# Antibody Fv replacements against Gloeobacter ferredoxin

A tryptophan on a helix, with an arginine beside it and aspartates a turn away on either side, marks this site on Gloeobacter ferredoxin. Nothing here has been made or assayed, so structures and binding outcomes are all predictions.

Target sequence: MDGSQPAGSVQDQMWRCIDLCLSAHHMCLATAMHRIELGGEAADLAQVRLLLDCAELCQTHANLMSRQSEFHVRVSPLCAEACNRAATACEMLKDDPQAQACAKACRLASESCEKMTYAGSALGATA

Starting Fv: VH: EVQLQQSGAELVKPGASVKLSCTASGFTDDYDYMHWVKQRPEQGLEWIGRIIPGVSFAKYDPKFQGKATITADTSSNTAYLQLSSLTSEDTAVYYCARDSPMSYWGQGTTLTVSS VL: DIVLTQSQKFMSTSVGDRVSVTCKASQNIGNNLAWYQQKPGQSPKALIYSASTRLSGVPDRFTGSGSGTDFTLTISNVQSEDLAEYFCQQSGSQPLTFGGGTKLEIK

Folding the sequences together gives this model.
Amino acid sequence: MDGSQPAGSVQDQMWRCIDLCLSAHHMCLATAMHRIELGGEAADLAQVRLLLDCAELCQTHANLMSRQSEFHVRVSPLCAEACNRAATACEMLKDDPQAQACAKACRLASESCEKMTYAGSALGATA
Amino acid sequence: EVQLQQSGAELVKPGASVKLSCTASGFTDDYDYMHWVKQRPEQGLEWIGRIIPGVSFAKYDPKFQGKATITADTSSNTAYLQLSSLTSEDTAVYYCARDSPMSYWGQGTTLTVSS
Amino acid sequence: DIVLTQSQKFMSTSVGDRVSVTCKASQNIGNNLAWYQQKPGQSPKALIYSASTRLSGVPDRFTGSGSGTDFTLTISNVQSEDLAEYFCQQSGSQPLTFGGGTKLEIK
């Protein structure tokens, strides 16, 4: 578990995580619809559901951070897991530029969510 | 060490568009911000907006919505500022700046809008 | 938008003096304030973030203080190379905004 301090202030780190989660949110919604339009194996129910679930968690996490809710630290690890799973689902469409862009957005959001998890965990454990 | 190299000075006519570039070298992360800042002698520094290059996620000061478009190409480590419908009010020095706080600044690009 | 007011546009000092540059925010921004130095003909350079944290390589004669709405950059033992314009910048709210600047002159 690497809890390295990010560059800049905690507020700057939080804004970056918010922006990454909002990006992942939009990409997951767009990519869920894109998979449905492709049809066939791309439109698999479990994969589309995963993207929609990830989109919802990303928006919720961004909202909690935006209002500085103490609950964001508890949502952060769940959001990170959903983003990693969504990224994997998108990477399976290897020659699909939309899916590959979504995968990148989800991977970056997951990394940022993990950093927010560790920061909150350290503070919560000592309080 | 991050270094930011900006494109050269531009002389353009009103009504045209221009695209300024900023290329990063050295250690950078795709999720670090790239900012664009406008400087005029009597109006000081104005933040135009920023982008997360890895996901092409940009945000703008509302004053620059419709005027400015910020994009990035991670394969070339280059961010762009496009300014449309140029007027004399767009005459300024434009800086790119990396990260938050803005720890690394380009050398600036002078844009002159003149008929 | 958060307005940052640097009430003195010009300040004059001598080498070895202590000078303070002030910045007032139109609303509480906590400690979300940075200070930049711009020497004539050069790009801005970050000095301080989070109100009081110096960036690496910035001389310790530069100190930042304050929180909420009132912030100060203090330069102790002023050197001739400190001839510059100093700007505050807030990141407590978007859009990010800068103060109007304070030009420090060395007489």

H: and L: mark the binder's heavy and light chains, each numbered sequentially; unprefixed residues are the target's. Initially, CDR-L3 rests against Trp15, H:Asp32 and H:Asp99 pair with Arg16, and H:Tyr33 and H:Lys59 engage Asp19. The starting design is the first running best.

## Round 1: H:Asp32 to Arg

With H:Asp32 to Arg applied, predicted binding is greatly reduced. The CDR-H1 aspartate forms a salt bridge with Arg16, so the replacement probably turns attraction into repulsion. The variant cannot be placed reliably on the target.

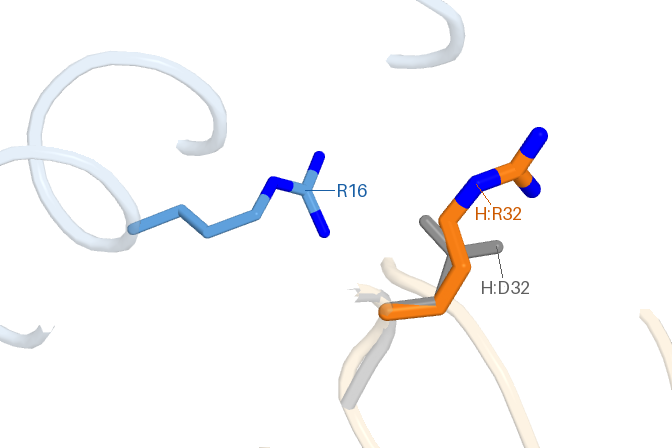
H:Asp32 to Arg near Arg16, overlaid on the earlier pose, with the old side chain gray, the new one orange and target residues blue. These views use one predicted model apiece and draw its polar contacts as dashes; the discussion ignores those that don't recur across predictions.

## Round 2: H:Asp99 to Tyr

For H:Asp99 to Tyr, the predicted call is improved binding, making this the running best. This CDR-H3 position trades its Arg16 salt bridge for a hydrogen bond to the Gly3 backbone and contact with Ser4, Gln5 and Pro6. H:Val2 and H:Phe27 also reach this N-terminal loop. The added surface apparently outweighs the lost charge pair.

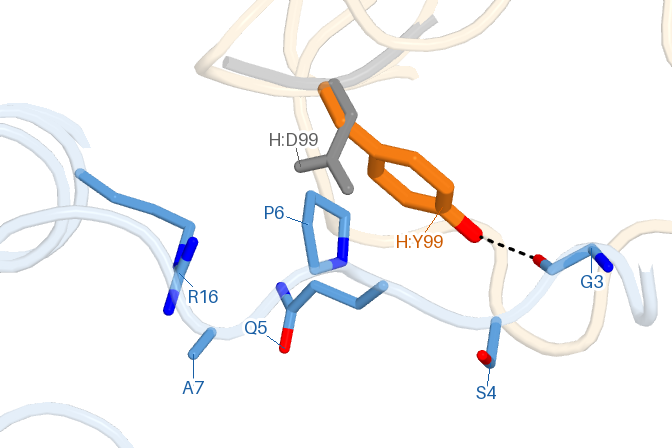
H:Asp99 to Tyr, with Gly3 through Ala7 and Arg16.

## Round 3: H:Ser103 to Asp

Modelled binding strength for H:Ser103 to Asp is lower than for the running best. Both side chains only graze Pro6, but H:Val2 loses Asp2 and Gly3, and H:Asp32 loses a hydrogen bond to Gln5. The added charge may unsettle the target's loop.

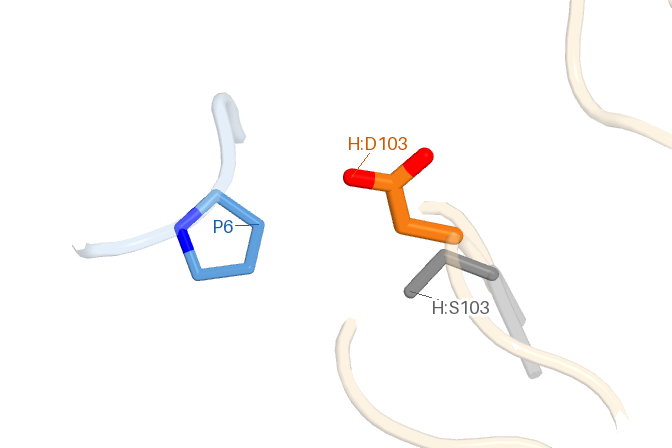
H:Ser103 to Asp beside Pro6.

## Round 4: H:Tyr33 to Trp

The short version for H:Tyr33 to Trp: much worse predicted binding. The CDR-H1 tyrosine hydrogen-bonds to Asp19 and the backbone of Trp15 and Arg16. Tryptophan lies against Trp15 and Arg16 without those bonds, and the H:Arg50 salt bridge to Asp19 disappears. New CDR-H1 bonds to Arg16 and Lys104 evidently cannot compensate.

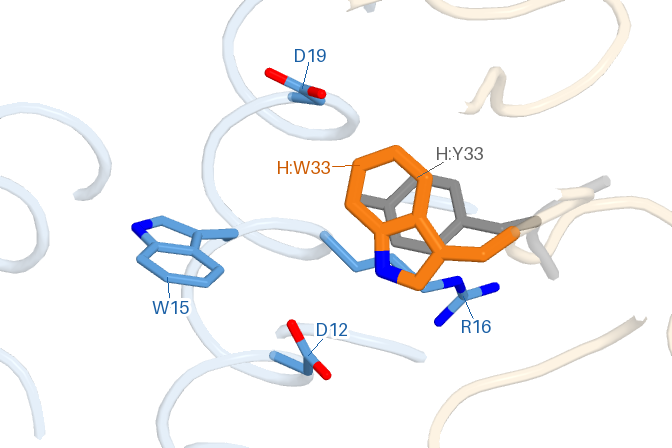
H:Tyr33 to Trp, with Asp12, Trp15, Arg16 and Asp19.

## Round 5: L:Gln94 to Tyr

Next comes L:Gln94 to Tyr, predicted to reduce binding sharply. Both residues sit against Trp15 from CDR-L3, and H:Tyr31 gains contact with Lys104. The ring may be too bulky, but the contacts do not explain the drop.

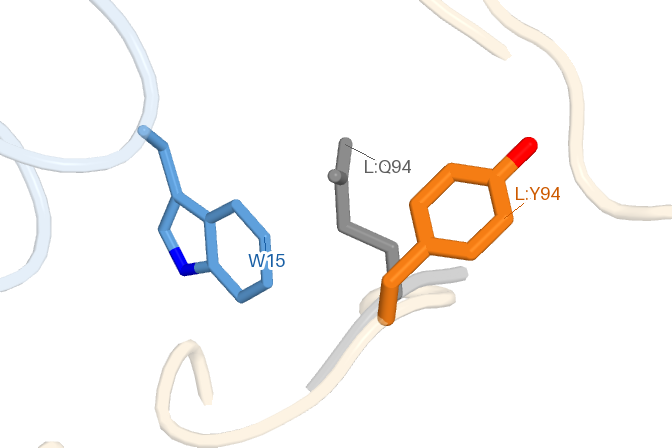
L:Gln94 to Tyr against Trp15.

## Round 6: L:Gln94 to Glu

With L:Gln94 to Glu applied, binding is expected to stay about level, and glutamine stays. Glutamate keeps the Trp15 contact, though its charge approaches Asp19, and H:Ile52 gains contact with Asp19. Alongside round 5, this suggests shape matters more here than charge.

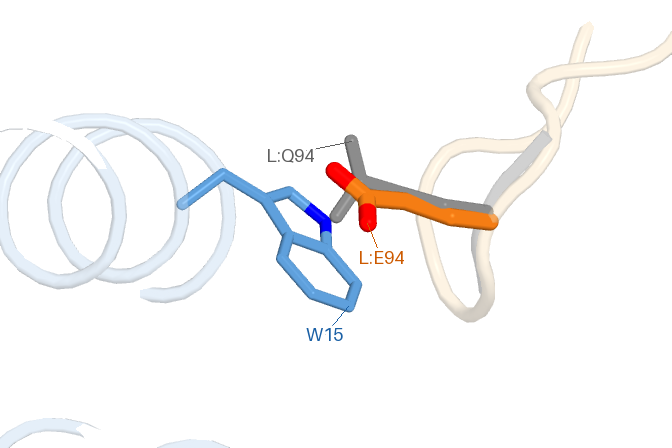
L:Gln94 to Glu against Trp15.

## Round 7: L:Ser50 to His

For L:Ser50 to His, the computed call is binding far weaker than the running best. The CDR-L2 serine just brushes Ser9, whereas histidine presses against it. Crowding is plausible, though no lost contact confirms it.

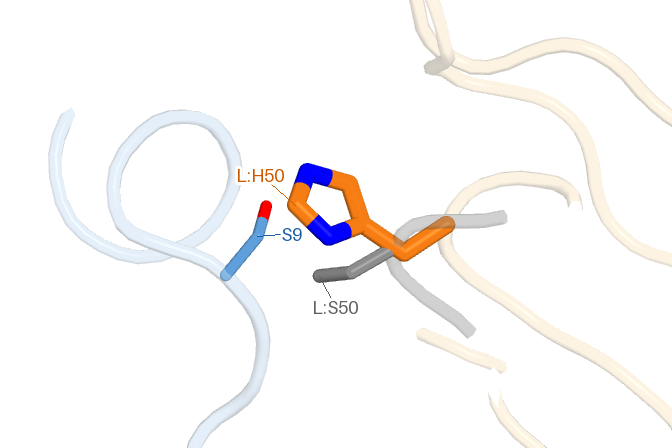
L:Ser50 to His beside Ser9.

## Round 8: L:Gly92 to Ala

Predicted binding strength for L:Gly92 to Ala is roughly level with the running best, so glycine stays. This CDR-L3 position skims Trp15, and alanine adds a faint touch on Gln11; H:Ile52 again reaches Asp19. The methyl seems to fit without contributing much.

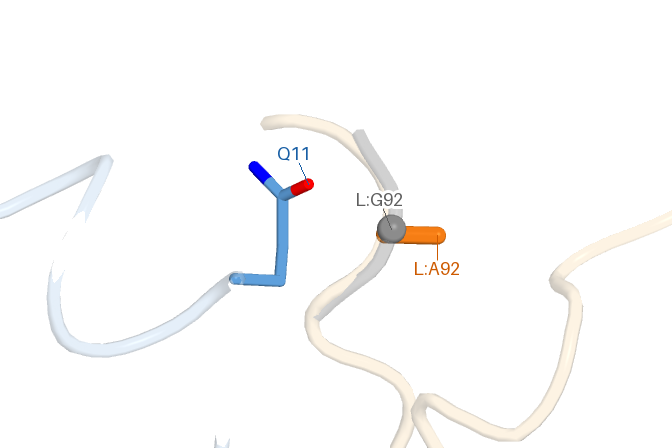
L:Gly92 to Ala near Gln11.

## Round 9: H:Gly54 to Ala

In short, H:Gly54 to Ala gives better predicted binding and becomes the running best. This CDR-H2 position exchanges a backbone hydrogen bond to Lys104 for light contact with Lys104 and Leu108. H:Ile52 gains Asp19, but it also does so in the neutral rounds 6 and 8. The methyl may steady the loop; the contacts leave the gain unexplained.

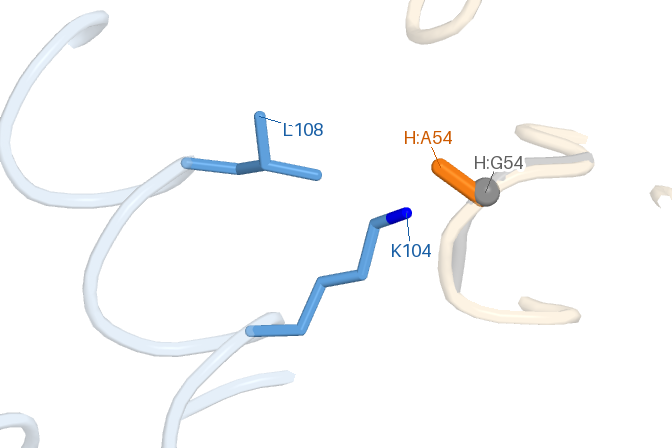
H:Gly54 to Ala, with Lys104 and Leu108.

## Round 10: H:Lys59 to Glu

Next comes H:Lys59 to Glu, predicted to reduce binding severely. The CDR-H2 lysine lies against Asp19 and forms a salt bridge with it. Glutamate would face a like charge, which probably explains why no dependable binding arrangement emerges.

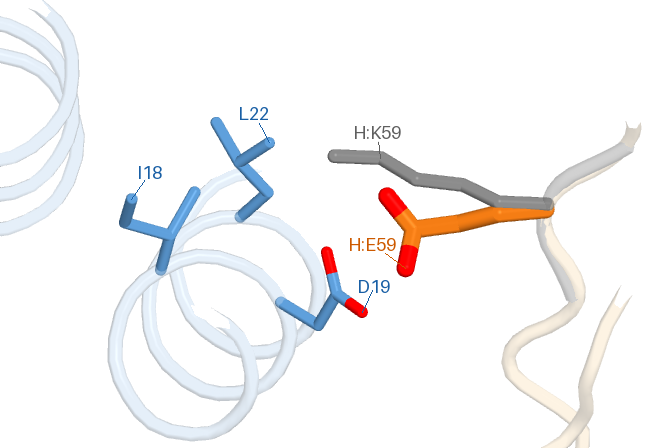
H:Lys59 to Glu overlaid on the earlier pose, with Ile18, Asp19 and Leu22.

## Round 11: H:Tyr31 to Asp

With H:Tyr31 to Asp applied, predicted binding is enhanced, giving a new running best. By now the CDR-H1 tyrosine rests on Leu108. Aspartate keeps that contact and adds a salt bridge and a backbone hydrogen bond to Arg16. These apparently outweigh the nearby negative charge of Glu111 and several losses, including the H:Thr28 backbone bond to Gly3.

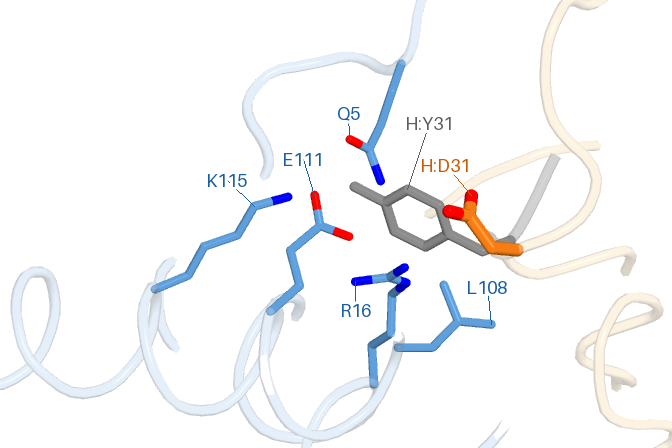
H:Tyr31 to Asp, with Gln5, Arg16, Leu108, Glu111 and Lys115.

## Round 12: H:Tyr33 to His

For H:Tyr33 to His, the predicted call is essentially unchanged binding, and tyrosine stays. Histidine touches Trp15 and Arg16 and, like tryptophan, loses the bonds to their backbone. Unlike tryptophan, it still hydrogen-bonds to Asp19, suggesting that this bond, or a smaller ring, is what counts.

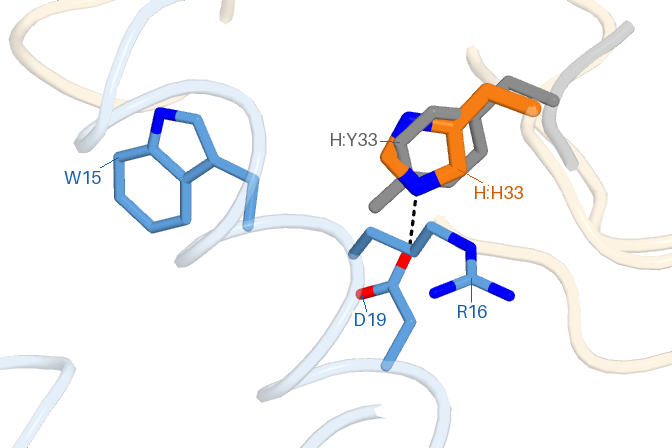
H:Tyr33 to His, with Trp15, Arg16 and Asp19.

## Round 13: H:Pro101 to Gly

Computed binding strength for H:Pro101 to Gly falls below the running best. The CDR-H3 proline nestles against Pro6; glycine instead makes a backbone hydrogen bond to Asp12. H:Val2, H:Tyr99 and H:Tyr104 each lose an interaction with the N-terminal loop, perhaps because CDR-H3 becomes more flexible.

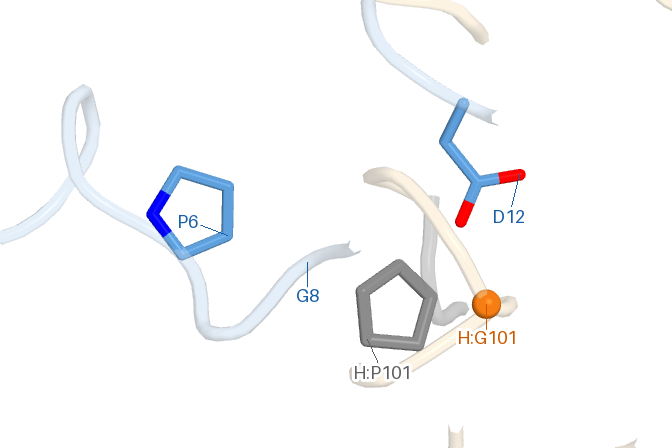
H:Pro101 to Gly, with Pro6, Gly8 and Asp12.

## Round 14: H:Ser100 to Lys

The short version for H:Ser100 to Lys: worse predicted binding. Both residues touch Asp12 from CDR-H3, but lysine forms no salt bridge. H:Val2 and H:Phe27 lose their hold on the N-terminal loop, which the longer side chain may displace.

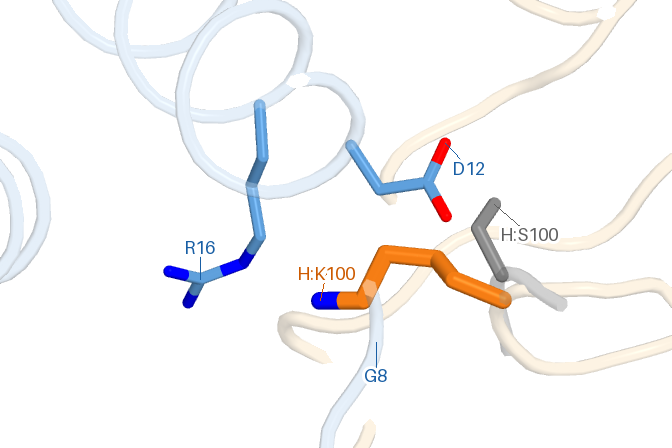
H:Ser100 to Lys, with Gly8, Asp12 and Arg16.

## The resulting design

The overall best carries H:Asp99 to Tyr, H:Gly54 to Ala and H:Tyr31 to Asp. Its interface is modelled with confidence, and it is predicted to bind far better than the start.

Final Fv: VH: EVQLQQSGAELVKPGASVKLSCTASGFTDDDDYMHWVKQRPEQGLEWIGRIIPAVSFAKYDPKFQGKATITADTSSNTAYLQLSSLTSEDTAVYYCARYSPMSYWGQGTTLTVSS VL: DIVLTQSQKFMSTSVGDRVSVTCKASQNIGNNLAWYQQKPGQSPKALIYSASTRLSGVPDRFTGSGSGTDFTLTISNVQSEDLAEYFCQQSGSQPLTFGGGTKLEIK

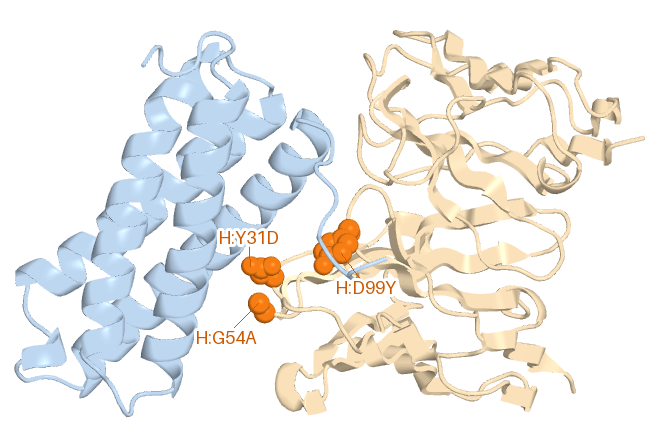
The final complex, with the target pale blue, the binder pale orange and side chains that differ from the start as orange spheres.

## What this target wants

The predictions favor complementary charges along the Trp15 helix: aspartates at H:31 and H:32 for Arg16, and H:Arg50 and H:Lys59 for Asp19. H:33 suits a tyrosine or histidine that hydrogen-bonds to Asp19. H:Ile52, H:Val55 and H:Phe57 provide nonpolar cover around Leu20, Leu22 and Ser23, though none is varied here, and alanine is preferred to glycine at H:54.

They also favor holding the N-terminal loop with H:Tyr99 and H:Pro101, supported by H:Val2, H:Phe27 and H:Tyr104. Beside Trp15, L:94 accepts glutamine or glutamate.

The replacements to avoid, on these predictions, are charge reversals at H:32 and H:59, tryptophan at H:33, tyrosine at L:94, histidine at L:50, glycine at H:101, and lysine or aspartate in place of the serines at H:100 and H:103, respectively.